The target is the beta-barrel protein YwiB from Eubacteriales, or possibly one domain of it.

Target sequence: MTKENGGQAPHREEPERAGRPGGAVHKKRKLRLTVKGVQRGFGQEEVSEITTFADYFMKNEKHYIFYSETTEEGRTLKNRLTVSPDVVELKKSGCGDSLLRFREGHSETCVYQSPAGALEMVSDTRRIKMHAGEDLLRLTLEYSFYMSGMLVSDYHLTVEGKPVPEETE

Starting minibinder sequence: MLILSPEEVKKIDPEDLKKIEEALKSFAEYFGDLEFRNSEGQVVYRASGILELDGKFLAIAGILDKDGKVLRLAILEIEPPN

Here is the predicted structure of the unmutated complex.
């Protein structure tokens, strides 16, 4: 096999070719997300699987993933998922703002501004796995929320993003 | 900690239940999340809250249906939050 690593070719800014699906995942792309979740507590278990579209980019070694949800009441909630080597953050906005922080092997306090005042919740994150490849981003997150020692929920969440064919422009 | 079945939730004083449901709905709306479905295919939400009833502070957690009706409830009396 002849080498090839473009070794001797001079590096230059490549003109875009006519847009073709099937290129490698780019850092500023649209993704098709599949989000799978399991939540448990009080002897009950619930599951979710949805597919949505997200805007994705990478900046300062962080992955930024933006996607929206529509509530049963028709409101749009906007989510920003940020993944860095040791911290995952999920910011939701649309009614009130919330920020959930996850650090593997640690407990984090998050604050919920309830109608009765600020409420400290504790997230206990057991596992964060992130795989970022050319054709696939995959995040797995396992955590529990507690309030005053009372389990609210145990979560297992998998977020998988695949590139949407790019457009020339 | 006291965990209540749907039948036991129906025995709660209606005015107290209304306050409980509003607290849990506020939490569920604040965190807004995926549509989770129980084994029967029903959309449900998990939520928690703190409220004062009859001079006591309660930490609560529950499972709500899509209409915000409490299906299961856990209650723990706590010291006043600050």
């Amino acid at each position: 096999m002849t080498k090839e690593n473009g070794g001797q070719a001079p590096h230059r800014e490549e003109p875009e070719r006519a847009g073709r699906p099937g290129g490698a995942v780019h850092k500023k792309r649209k993704l098709r997300l599949t989000v799978k979740g399991v939540q448990r507590g009080f002897g009950q278990e619930e599951v979710s699987e949805i597919t949505t579209f997200a805007d994705y980019f990478m900046k300062n070694e962080k992955h930024y993933i933006f996607y929206s949800e529509t509530t049963e009441e028709g409101r749009t909630l906007k989510n920003r998922l940020t993944v860095s080597p040791d911290v995952v953050e999920l910011k939701k906005s649309g009614c009130g703002d919330s920020l959930l922080r996850f650090r593997e092997g640690h407990s984090e306090t998050c604050v919920y501004q309830s109608p009765a005042g600020a409420l400290e919740m504790v997230s206990d994150t057991r596992r964060i796995k992130m795989h970022a490849g050319e054709d696939l981003l995959r995040l797995t997150l396992e955590y529990s929320f507690y309030m005053s020692g009372m389990l609210v929920s145990d979560y297992h969440l998998t977020v998988e993003g695949k590139p949407v064919p790019e457009e020339t422009e | 900690m006291l965990i209540l079945s749907p039948e036991e939730v129906k025995k709660i004083d209606p005015e107290d239940l209304k306050k409980i449901e509003e607290a849990l709905k506020s939490f569920a709306e604040y965190f807004g999340d995926l549509e989770f479905r129980n084994s029967e295919g029903q959309v449900v939400y998990r939520a928690s809250g703190i409220l004062e009833l009859d001079g006591k502070f309660l930490a609560i957690a529950g499972i709500l249906d899509k209409d915000g009706k409490v299906l299961r409830l856990a209650i723990l009396e706590i010291e006043p939050p600050n």

Every structure and binding outcome here is a computed prediction, not a measurement.

Problem 1. Binder Ser26 touches target Pro115 and hydrogen-bonds through its backbone to Tyr112, while binder Leu76 rests on target Met150. What follows from changing serine 26 to phenylalanine and leucine 76 to lysine?

Solution. The pair is expected to enhance affinity and gives the new working design. Phe26 lies against target Tyr112, Ser114 and Pro115. Lys76 keeps the Met150 contact and adds a hydrogen bond to the target's Ser148 backbone. Either replacement could be responsible.

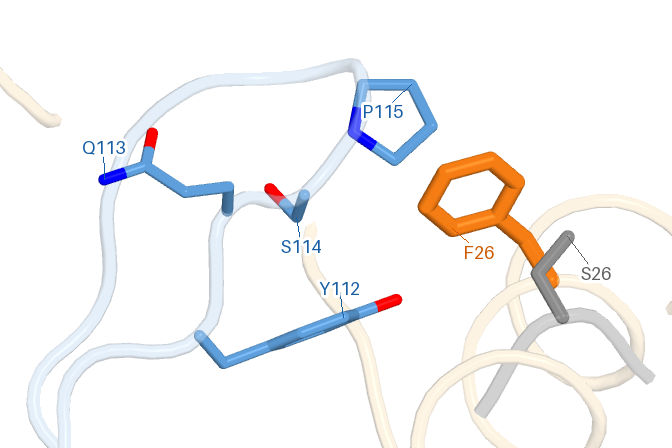
Serine 26 to phenylalanine beside target Tyr112, Ser114 and Pro115, with the old side chain gray, the new one orange and target residues blue. Each close-up shows one of several predicted models, with close polar atoms joined by dashes; the text goes by what most predictions agree on, which may be fewer bonds.

Problem 2. Val44, in a binder loop, touches target Glu46. How does valine 44 to histidine fare?

Solution. The model makes binding far less likely, so Val44 stays. His44 only grazes Glu46, and binder Phe36 loses target Gly37 and Val38. The polar ring may be giving up valine's packing without finding a bonding partner here.

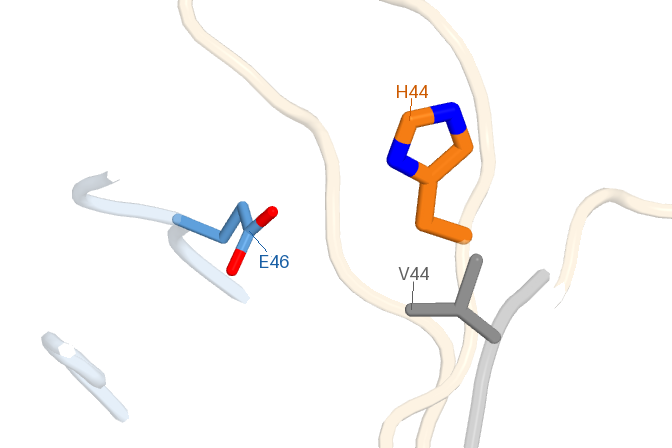
Valine 44 to histidine near target Glu46.

Problem 3. The binder's loop residue Leu34 touches target Glu69, and its strand residue Ile50 meets target Leu119 and Met147. What about leucine 34 to glutamate with isoleucine 50 to leucine?

Solution. The predicted effect is negative, and both are dropped. Glu34 scarcely reaches target Tyr155, while Leu50 trades Met147 for target Ala116 and Gly117. An acid in this acidic neighborhood may be unwelcome, though either replacement could be at fault.

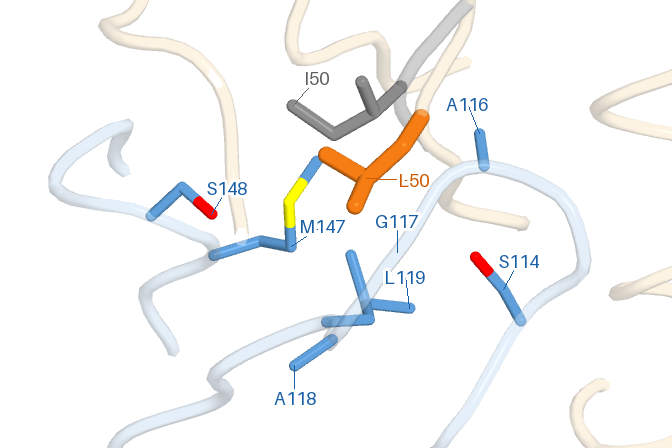
Isoleucine 50 to leucine among target Ala116, Gly117, Leu119 and Met147.

Problem 4. Binder Val44 touches target Glu46, and Ser48, on a binder strand, touches target Met147. What if valine 44 to histidine comes with serine 48 to proline?

Solution. This is expected to be a stronger binder and becomes the working design. His44 now hydrogen-bonds to Glu46, and Pro48 nestles among target Leu119, Met121, Met147 and Val152. Since histidine alone did badly, proline's nonpolar ring probably makes the difference by filling this hydrophobic patch, perhaps also helping His44 into place.

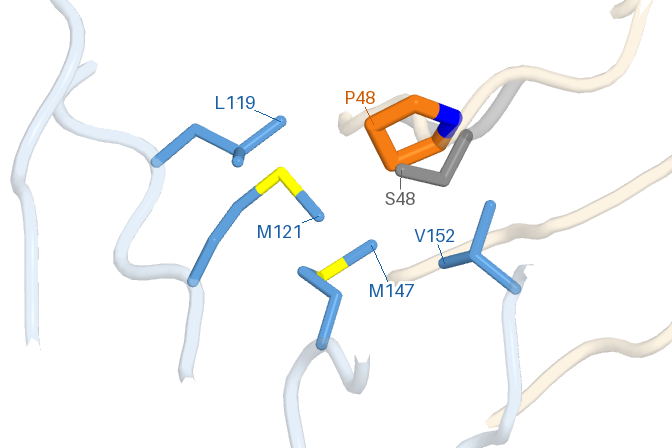
Serine 48 to proline among target Leu119, Met121, Met147 and Val152.

Problem 5. Binder Met1 touches target Met150, and binder Phe26 now lies on target Ser114 and Pro115. What comes of methionine 1 to isoleucine and phenylalanine 26 to leucine?

Solution. Expected affinity is about the same, and neither is kept. Ile1 still touches Met150, while Leu26 moves to target Ala116. Both remain hydrophobic, which may be enough.

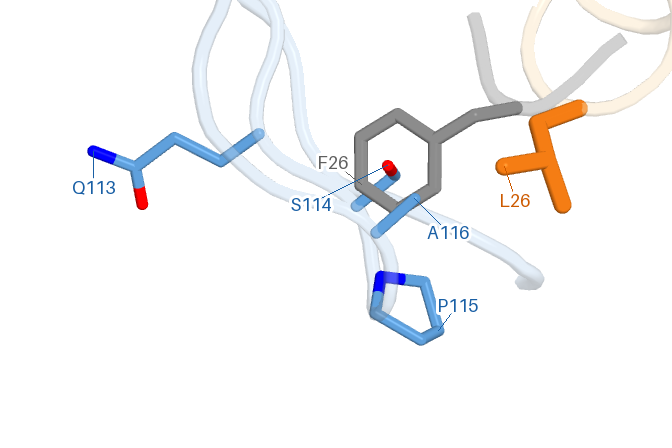
Phenylalanine 26 to leucine near target Ser114, Pro115 and Ala116.

Problem 6. Ala59, on a binder strand, touches target Met147. What does alanine 59 to phenylalanine do?

Solution. By the model, this design is less likely to bind, so alanine remains. The ring reaches target Met147, Met150 and Val152, but the binder shifts, pulling its Phe26 and Phe27 off target Ser114. The added bulk probably crowds the site.

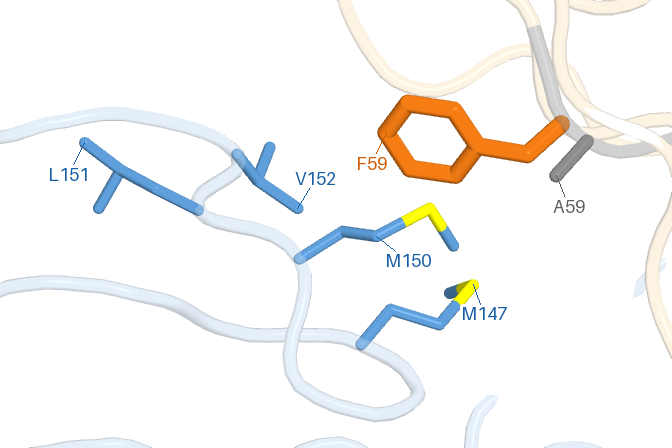
Alanine 59 to phenylalanine near target Met147, Met150 and Val152, with the old binder overlaid on the new pose.

Problem 7. Tyr30, on a binder helix, touches target Gly96 and Tyr112 and hydrogen-bonds to the Asp97 backbone. Binder His44 bonds to target Glu46. How do tyrosine 30 to alanine and histidine 44 to tyrosine fare?

Solution. They are expected to reduce affinity sharply and are discarded. Neither new residue holds a lasting contact with the target. Alanine is presumably too short and tyrosine a poor fit beside Glu46, but their costs cannot be separated.

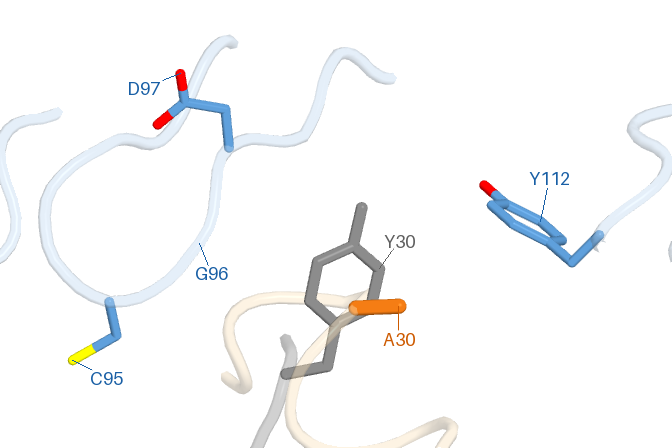
Tyrosine 30 to alanine near target Gly96, Asp97 and Tyr112.

Problem 8. Binder Phe36 spans two target strands, at Gly37 to Gln39 and Glu46 to Ser48. Binder Ile63 touches target Phe42 and Gln44. What follows from phenylalanine 36 to leucine and isoleucine 63 to proline?

Solution. A much weaker binder is expected, and the working design stands. Leu36 retains only Gln39 and Glu46, and Pro63 only Phe42. Leucine may cover the strands less well than a flat ring, and proline may distort its own strand.

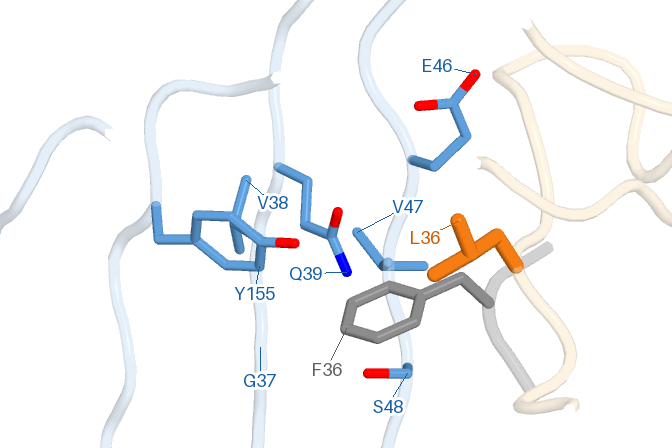
Phenylalanine 36 to leucine over target Gly37 to Gln39 and Glu46 to Ser48.

Problem 9. Ala74, on a binder strand, sits against target Phe42. What is the effect of alanine 74 to arginine?

Solution. The predicted effect is strongly negative, so Ala74 stays. Arg74 keeps Phe42 and hydrogen-bonds to the target's Leu151 backbone, while binder Ile50 loses target Gly117 and Met147. A long, charged side chain may cost more in this nonpolar spot than the bond repays.

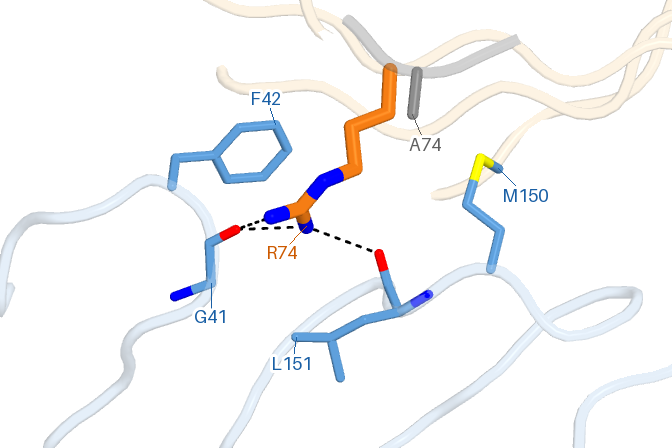
Alanine 74 to arginine beside target Phe42 and Leu151.

Problem 10. Binder Gly32 grazes target Leu77, and binder Lys76 contacts target Met150 and the Ser148 backbone. What about glycine 32 to lysine with lysine 76 to glutamine?

Solution. The model finds binding about equally likely, and the working design is unchanged. Lys32 forms a salt bridge with target Glu73, while Gln76 keeps Met150 but loses the hydrogen bond. The two may cancel, or neither may matter much.

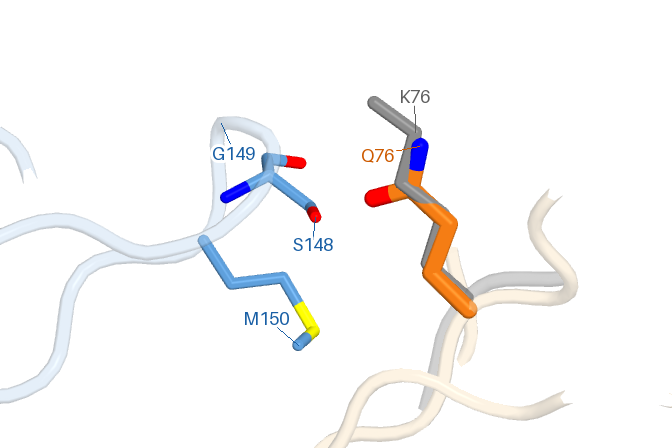
Lysine 76 to glutamine near target Ser148 and Met150.

Problem 11. Arg46, on a binder strand, lies along target Gln39, Arg40 and Gly41, hydrogen-bonds to the backbone of Arg40, Gly41 and Gln44, and forms a salt bridge with Glu46. What does arginine 46 to aspartate do?

Solution. It is expected to reduce affinity greatly and is set aside. Asp46 has no lasting target contact, and the binder shifts. Aspartate is short, cannot donate those hydrogen bonds, and probably repels target Glu46.

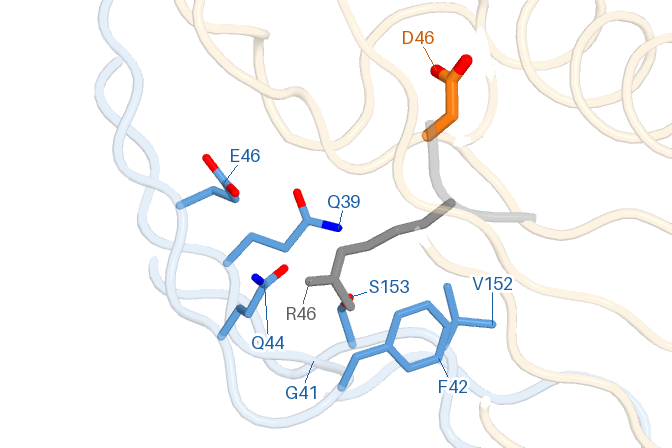
Arginine 46 to aspartate near target Gln39, Gly41, Gln44 and Glu46.

Problem 12. This step returns to binder Ala59, against target Met147. How does alanine 59 to leucine fare?

Solution. The design is far less likely to bind, by the model, and is not kept. Leu59 adds target Met150, but binder Tyr30 loses its hold on target Gly96 and Asp97. Crowding again seems likely, though the contacts do not explain why leucine costs more than phenylalanine.

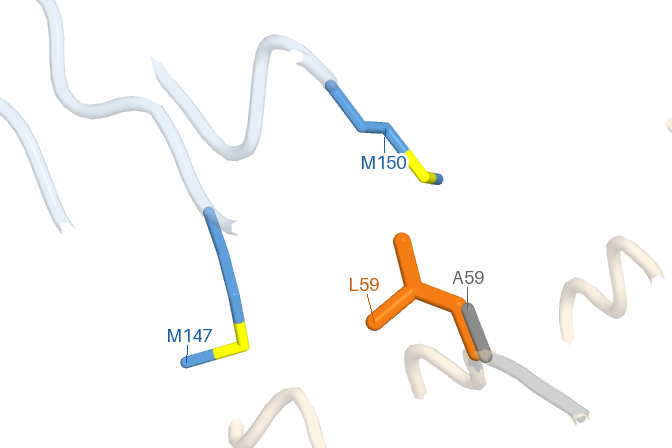
Alanine 59 to leucine near target Met147 and Met150, with the old binder overlaid on the new pose.

Problem 13. Leu34, in a binder loop, now rests on target Ser48 and Ile50. What comes of leucine 34 to proline?

Solution. The predicted effect is positive, and Pro34 joins the working design. It only brushes target Ser48, Ile50 and Glu69, so packing does not explain the gain. Proline may stiffen the loop that carries binder Phe36. Binder Glu29 also no longer sits near the like-charged target Glu73.

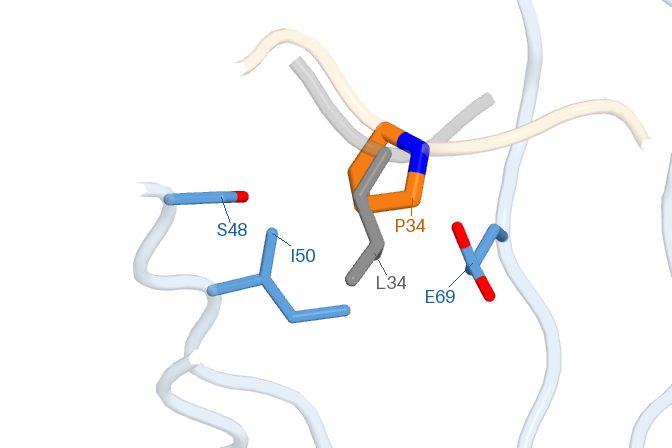
Leucine 34 to proline near target Ser48, Ile50 and Glu69.

Problem 14. Binder Phe26 lies on target Ser114 and Pro115, and binder Pro81 on target Gly117. What follows from phenylalanine 26 to glutamine and proline 81 to isoleucine?

Solution. A weaker binder is expected, so both are dropped. Neither new residue stays in contact with the target. Polar glutamine may suit this surface less than phenylalanine or leucine, but losing Pro81 could matter too.

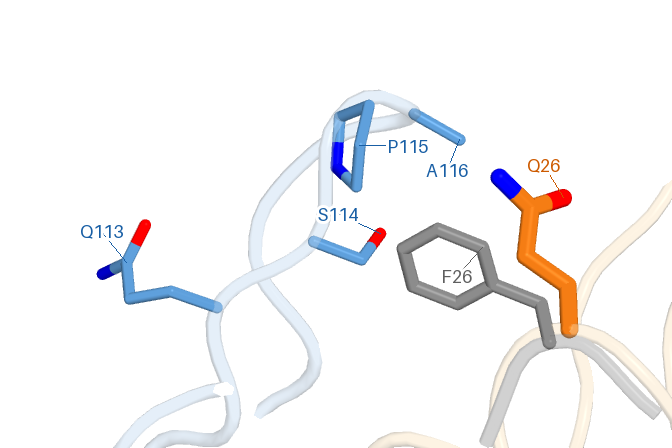
Phenylalanine 26 to glutamine near target Ser114 and Pro115.

Problem 15. Binder Phe36 still covers target Gly37 to Gln39 and Glu46 to Ser48. What does phenylalanine 36 to aspartate do?

Solution. The model makes binding much less likely, and Phe36 stays. Asp36 manages only a hydrogen bond to target Ser48, and binder Glu35 loses its backbone bond to that residue. Made alone, this replacement suggests that the ring's broad packing matters, though an acid near target Glu46 may add to the cost.

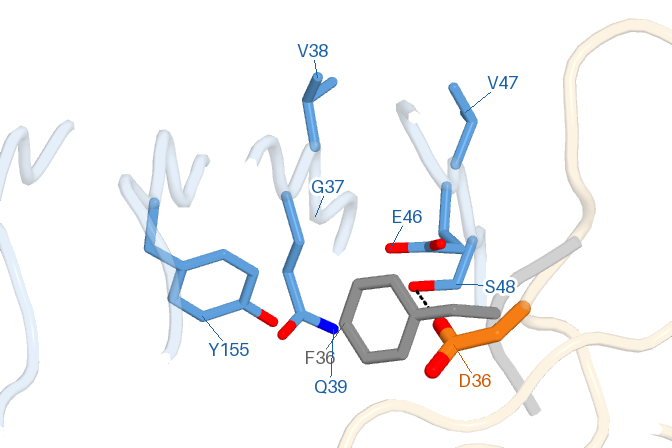
Phenylalanine 36 to aspartate over target Val38, Gln39, Glu46 and Ser48.

Problem 16. Binder Arg46 bonds to target Gly41, Gln44 and Glu46, and binder Pro48 sits among target Leu119, Met121, Met147 and Val152. How do arginine 46 to isoleucine and proline 48 to alanine fare?

Solution. They are expected to reduce affinity and are not carried forward. Ile46 touches only target Gln39, and Ala48 keeps just Met147 and Val152. Lost polar bonds and thinner packing could both contribute.

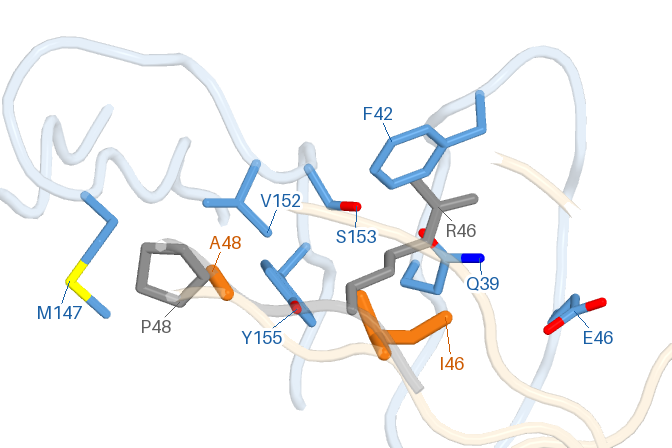
Arginine 46 to isoleucine and proline 48 to alanine near target Gln39, Glu46, Met147 and Val152.

Problem 17. Binder Met1 touches target Met150, and binder Arg37 pairs backbone to backbone with target Val47. What about methionine 1 to phenylalanine with arginine 37 to glutamine?

Solution. The predicted effect is strongly negative, and the working design stands. Both contacts survive, so they do not explain the drop. Farther away, binder Phe26 and Phe27 lose target Ser114, and Phe27 loses Leu119, but neither replacement can be singled out.

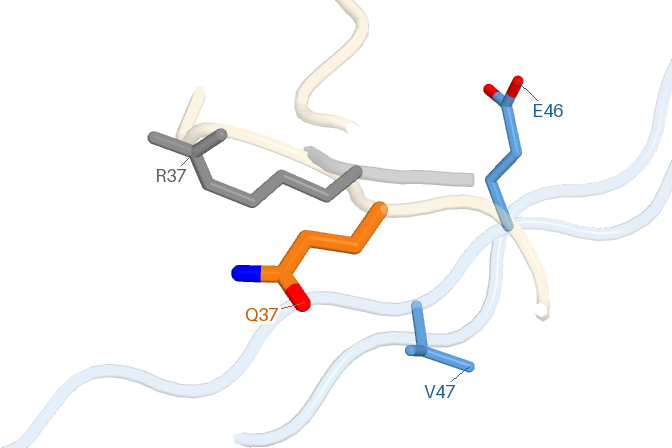
Arginine 37 to glutamine beside target Glu46 and Val47.

The best design comes from step 13 and carries Phe26, Pro34, His44, Pro48 and Lys76. It is expected to be a far stronger binder than the start, and its interface is predicted with confidence.

Final sequence: MLILSPEEVKKIDPEDLKKIEEALKFFAEYFGDPEFRNSEGQVHYRAPGILELDGKFLAIAGILDKDGKVLRLAIKEIEPPN

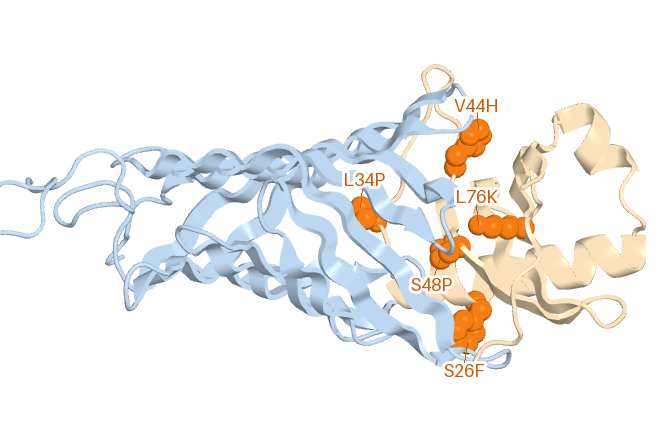
The final complex, with the target pale blue, the binder pale orange and the side chains that differ from the start as orange spheres.

The predictions favor a binder with a broad aromatic ring at 36, across the target's strands, and arginine at 46, bonding to the target's Glu46 and nearby backbone. They favor proline at 48, in the patch formed by target Leu119, Met121, Met147 and Val152, and proline in the loop at 34. Histidine at 44 is favored only alongside Pro48. Paired replacements suggest, less firmly, a hydrophobic residue at 26 and tyrosine at 30, near target Pro115 and Tyr112 respectively. Lysine at 76 is compatible but not shown to be necessary.

The predictions disfavor acids at binder positions 36 and 46, bulk at 59 and arginine at 74. At those last two sites they prefer alanine, even though larger side chains reach more of the target.